The site on this sigma-70 family RNA polymerase sigma factor from Actinomycetota posed a problem of mixed chemistry. Nonpolar and aromatic side chains lay among acidic and basic ones, so a binder had to cover greasy surface without stranding charges away from water or a partner.

Target sequence: MQSRTIALRVPTMDTTSFDDFYRAHHADAVRWAVGLVGSRAVAEELAHDSLAAVGGRLATLDNPTGYLRRTVVNRARSWLRSHEREQRRARRASAGSPTSYSPETGEMLDALGVLPYKQRAAVTLRYWCDWTDEDIGDALECAPATVRVLLHRGIATLKKEITQ

Starting design, a 77-residue minibinder: PPRLSEYAPKNSPYSEAAQYWYLKAEVLGVDVPLEELGAIARRAKRRADRGEGEPEEILREARRELRRLVDEYRRRQ

All structures and outcomes here came from computational prediction, and none was checked by experiment. Each design was made from the best one so far, called the baseline, and compared with it.

Design 1 combined E16D and Y20T, both in the binder's first helix, and was predicted to bind better than the starting design. D16 kept the salt bridge to target R31 and the contact with target W128, but dropped a hydrogen bond to target S102. Y20 had lain against target E104 and E107, hydrogen bonding to the latter; the smaller T20 touched E104 and hydrogen bonded to target T105 instead. Binder W21 also reached E104, and binder R63 reached S102. Shorter side chains may have let the helix seat more closely, though this design could not separate the two mutations. Both entered the baseline.

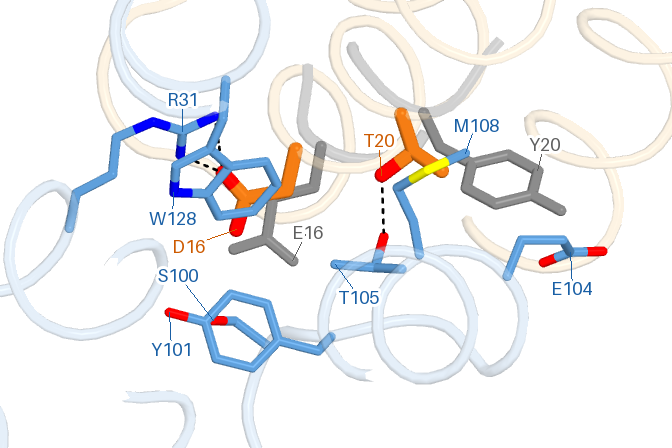
Y20T and E16D near target R31, E104, T105 and W128, with old side chains in gray, new ones in orange and target residues in blue. Each close-up shows one of several predicted models, with close polar atoms joined by dashes; the text follows the consensus of the predictions, so the two can differ.

Design 2, A17K in the same helix, destabilized the modelled complex. A17 had no steady target contact in the baseline. The lysine added a hydrogen bond to target S102, but binder T20 lost its packing against target T105, suggesting that the long side chain disturbed the neighboring fit. A17 stayed.

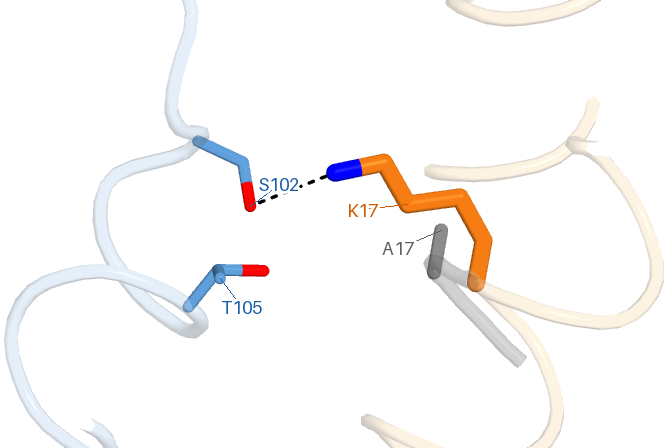
A17K with target S102 and T105.

Design 3, carrying R3N in the N-terminal loop and Y22L in the first helix, showed poorer predicted binding. N3 still touched target D130 but lacked the arginine's hydrogen bond to its backbone. Y22 had rested on target Y127 and hydrogen bonded to target R126, whereas leucine, with neither ring nor hydroxyl, only grazed Y127. Either loss could have mattered, and neither mutation was kept.

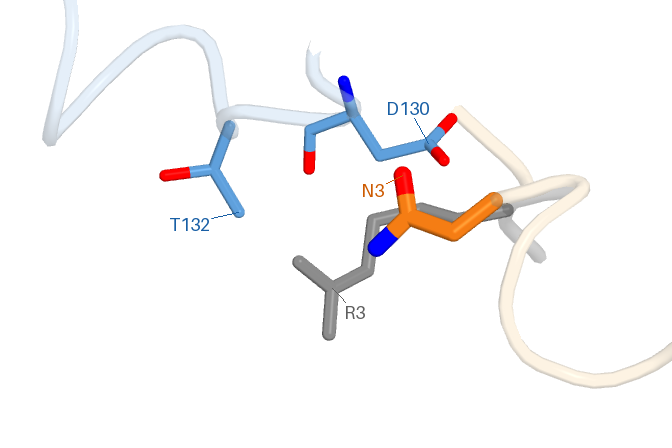
R3N with target D130 and T132.

Design 4 made two loop mutations, P2V and K10R, and was expected to bind better than the baseline. V2 brushed target R126, where proline had made no steady contact, and R10 preserved the lysine's salt bridge to target D28. Target M108 exchanged its contact with binder K24 for one with binder T20. These small shifts did not clearly explain the gain or assign it to either mutation. The pair was carried forward.

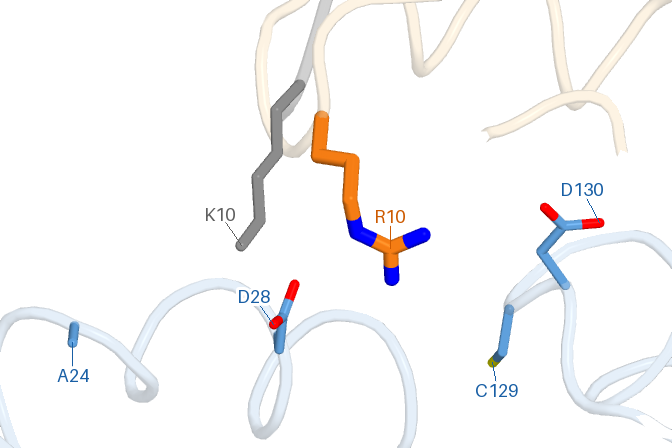
K10R with target D28, C129 and D130.

Design 5 paired S5R in the loop with D16W and left the complex's predicted stability about unchanged. R5 kept the backbone hydrogen bond to target D130 but lost the one from the serine side chain. W16 gave up the salt bridge to target R31, instead spreading across target R31, V34, T105 and W128 and hydrogen bonding to T105. Binder S15 and Q19 picked up hydrogen bonds to R31, while binder T20 left target M108 and binder R63 lost its salt bridge to target E104. Gains and losses plausibly cancelled, and the baseline stood.

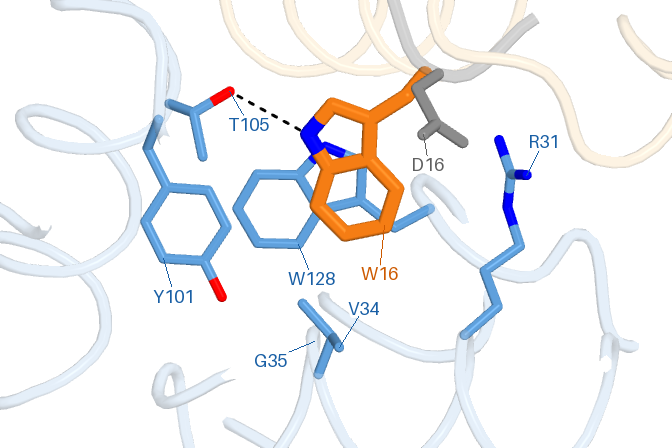
D16W with target R31, V34, T105 and W128.

Design 6, the loop variant N11F, showed poorer binding in the prediction. Asparagine had touched target A27 and hydrogen bonded to target D28. Phenylalanine contacted both but offered the carboxylate no donor, a likely cost beside a charged group. Binder K24 also replaced T20 against target M108. N11 was retained.

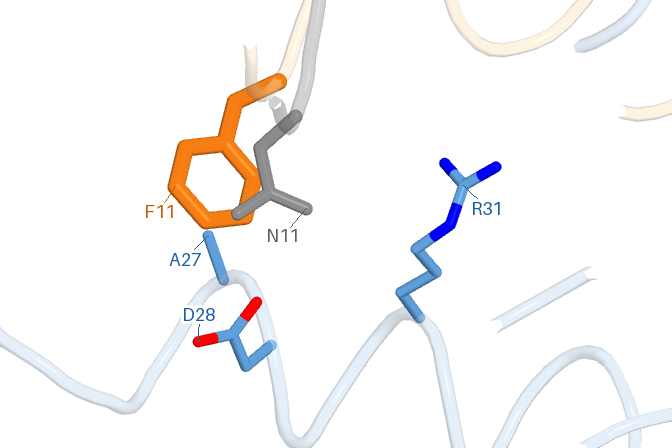
N11F with target A27, D28 and R31.

Design 7 was the reversion D16E, computed to bind worse than the baseline. Glutamate still touched target W128 but, unlike in the starting design, made no salt bridge to target R31. The binder also lost its T20 contact with target M108 and its R63 salt bridge to target E104, although binder K24 paired with target E107. With the charge unchanged, the extra methylene appeared to fit this background poorly. D16 stayed.

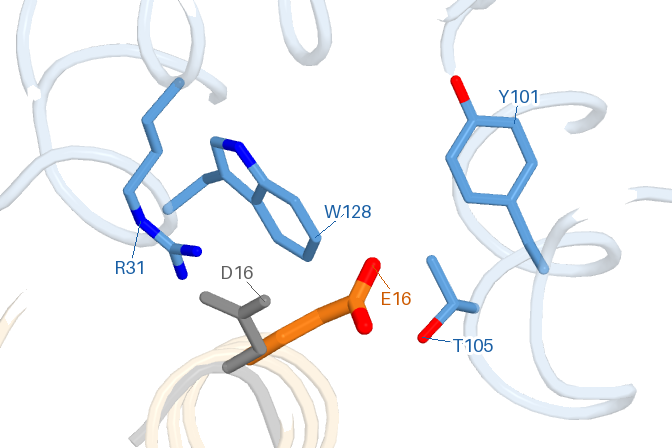
D16E with target R31, Y101, T105 and W128.

Design 8, R3L, had little effect on the stability of the modelled complex. Leucine stayed against target D130 but lost the hydrogen bond to its backbone and the contact with target T132; binder S5 also lost its packing with D130. The arginine's hydrogen bond therefore seemed dispensable, which cast suspicion on Y22L in design 3, although asparagine and leucine need not behave alike at position 3. The baseline kept R3.

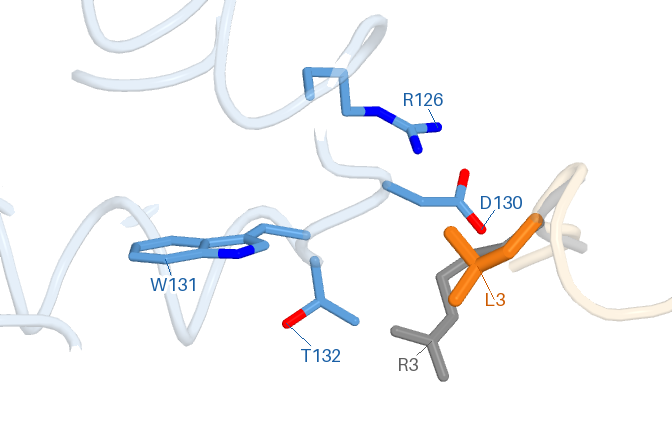
R3L with target D130, W131 and T132.

Design 9, the R10H variant, showed essentially unchanged predicted binding. Histidine lost the salt bridge to target D28 and made no steady target contact, while binder Q19 gained a hydrogen bond to target D130. Either the new bond compensated or the salt bridge was worth little, as is common for ion pairs exposed to water. R10 remained.

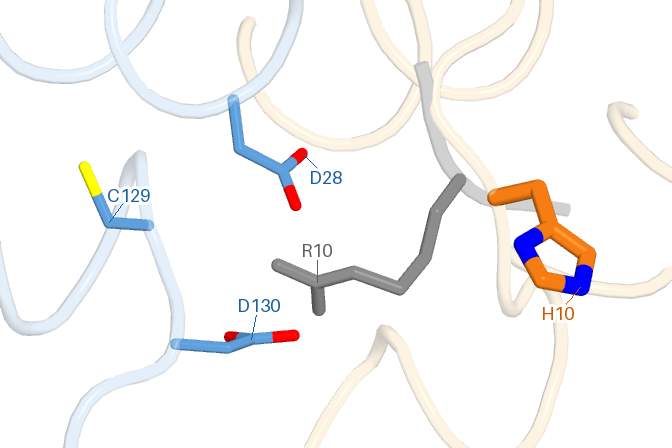
R10H with target D28, C129 and D130.

Design 10, L4F in the loop, was predicted to bind worse than the baseline. Leucine had only skimmed target D130, whereas F4 hydrogen bonded to it through the binder backbone. Binder Q19 gained a hydrogen bond to the backbone of target Y127, and K24 again replaced T20 at target M108. The contacts offered no clear cause for the decline, and L4 stayed.

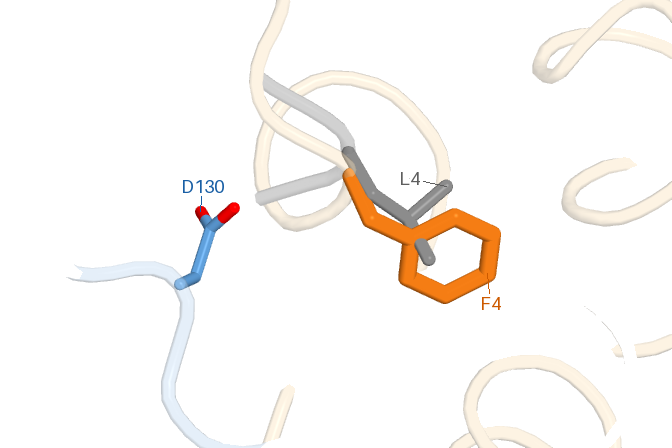
L4F with target D130.

Design 11, Q19H in the first helix, stabilized the computed complex. Both glutamine and histidine lay against target W128, and no contacts changed elsewhere. A flat, less flexible imidazole may suit the indole better than an amide does, but the contacts alone did not account for the gain. H19 joined the baseline.

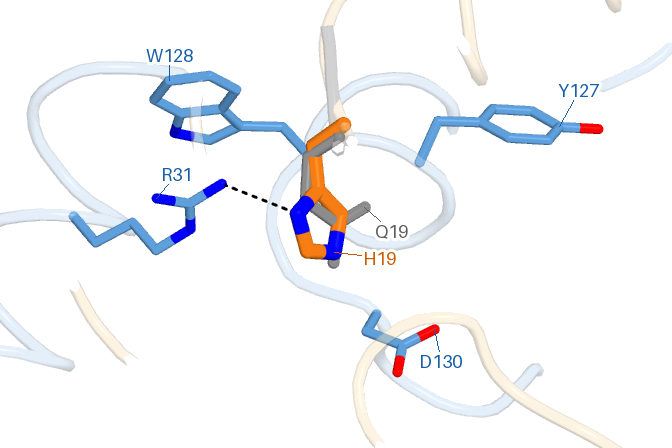
Q19H with target R31, Y127, W128 and D130.

Design 12, with L4T and the third-helix mutation R63Q, showed poorer predicted binding. T4 and binder H19 gained hydrogen bonds to target D130, but binder R3 lost its hold on that residue and binder S5 lost its side-chain hydrogen bond. Neutral Q63 hydrogen bonded to target S102 and touched target E104 but could not reproduce the arginine's salt bridge to it. The rearranged loop, the missing charge or both could have been responsible. Neither mutation was adopted.

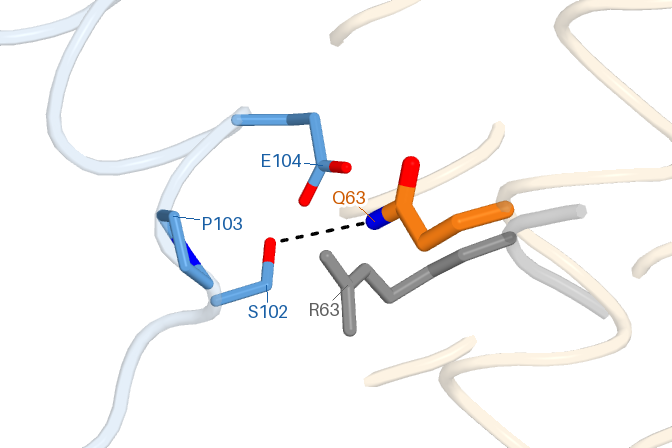
R63Q with target S102, P103 and E104.

Design 13 combined R3H and R63K and was expected to bind worse than the baseline. H3 preserved the hydrogen bond to the backbone of target D130 and also touched target T132. K63 kept the salt bridge to target E104 and hydrogen bonded to target S102. Binder H19 bonded to D130, while binder W21 lost contact with E104. So much survived that the decline was hard to explain; retaining the charge at position 63 was not enough in this pair. Both arginines stayed.

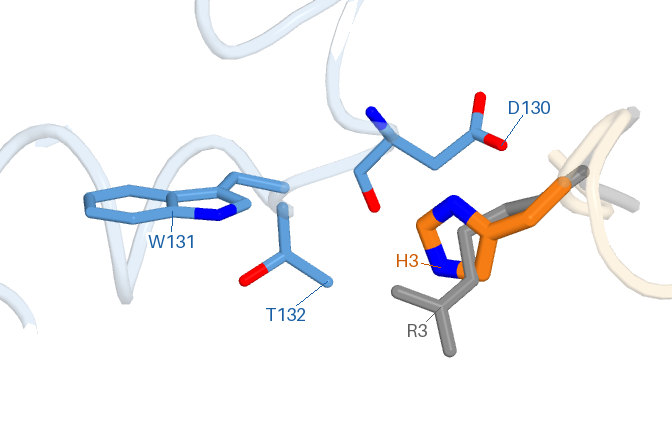
R3H with target D130, W131 and T132.

Design 14, S5A with D16Q, strongly destabilized the predicted complex. Alanine kept the backbone hydrogen bond to target D130 but had no hydroxyl to offer it. Q16 made no steady contact, abandoning target R31, Y101 and W128. As with D16E, binder T20 left target M108 and binder R63 lost its salt bridge to target E104, and a few new contacts elsewhere did not compensate. That resemblance implicated position 16, where glutamine supplied neither aspartate's charge nor tryptophan's broad surface, though S5A may have contributed. Both were discarded.

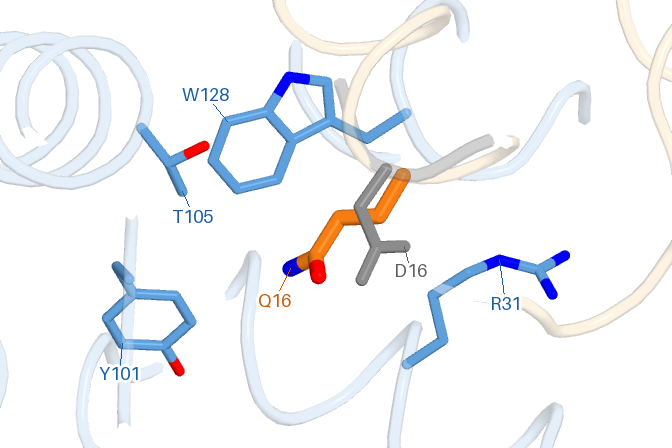
D16Q with target R31, Y101, T105 and W128.

Design 15, the Y22M and V27K variant, showed far poorer predicted binding. No reliable bound arrangement emerged, so the new contacts could not be read. In the baseline, Y22 lay against target Y127, and V27, further along the first helix, nestled among target L158, K159 and I162. Lysine there would put a positive charge against nonpolar side chains and beside another lysine, a plausible cause, but the loss of the ring at position 22 could not be separated from it. Neither was kept.

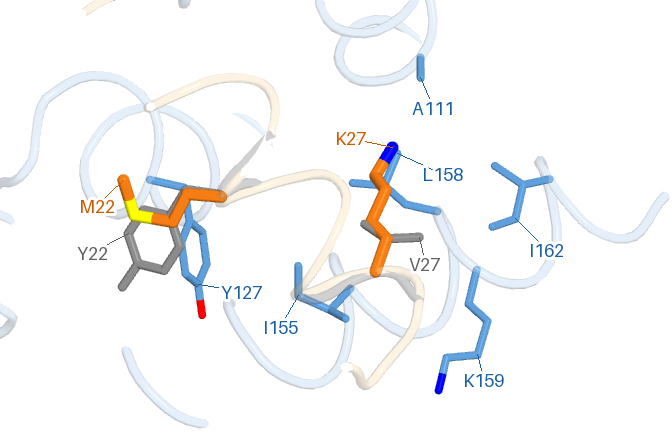
V27K and Y22M laid onto the earlier design's pose, with target Y127, L158, K159 and I162.

Design 16, D16K with L28I in the first helix, was computed to bind far worse than the baseline. Binder residue 28 made only glancing contact with target I162 before and after. K16 lost the aspartate's contacts with target R31, Y101 and W128 and sat near the like charge of target R40. The T20 contact with target M108 and the R63 salt bridge to target E104 disappeared, though binder R3 formed a salt bridge with target D130. Charge reversal was the likelier cause, without being isolated. The baseline was unchanged.

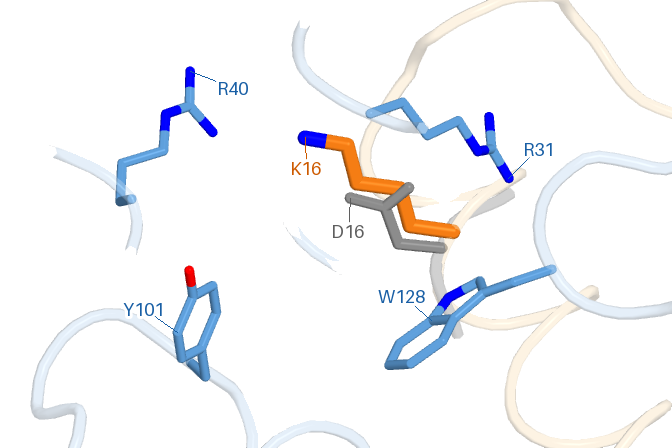
D16K with target R31, R40, Y101 and W128.

The best overall was design 11, carrying P2V, K10R, E16D, Q19H and Y20T. It was predicted to bind far better than the starting design, with a confidently modelled interface.

Final sequence: PVRLSEYAPRNSPYSDAAHTWYLKAEVLGVDVPLEELGAIARRAKRRADRGEGEPEEILREARRELRRLVDEYRRRQ

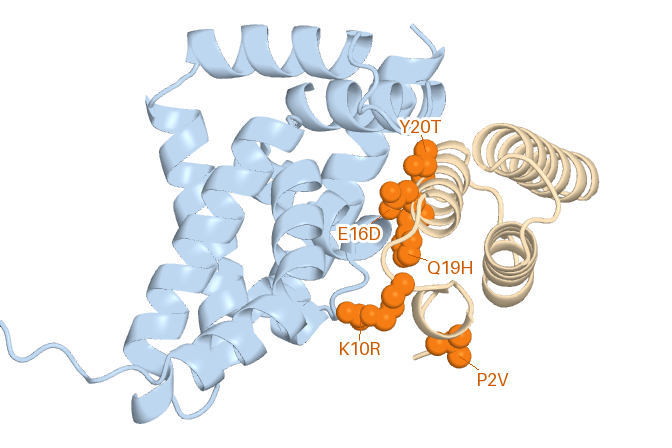
The whole final complex, with the target in pale blue, the binder in pale orange and side chains that differ from the start as orange spheres.

The predictions favored an interface carried by the binder's first helix. They preferred a short acid at position 16 facing target R31, histidine at 19 against target W128, and a small residue at 17. The best design also placed threonine at 20 by target T105 and M108, tyrosine at 22 and glutamate at 26 against target Y127, and nonpolar L23 and V27 on the hydrophobic surface running from target M108 and V123 to L158 and I162. Of these, positions 20, 22 and 27 changed only in pairs, and 23 and 26 were never varied.

Around that helix, the predictions favored a hydrogen-bonding side chain at binder position 11 for target D28 and, less certainly, serine at 5 for target D130 and arginine at 63 for target E104. Positions 3 and 10 each tolerated a substitution. The choices to avoid were glutamate at 16, lysine at 17 and phenylalanine at 4 or 11 and, on the evidence of paired mutations, glutamine or lysine at 16, lysine at 27 and loss of the ring at 22. An added hydrogen bond was not by itself a sign of better predicted binding.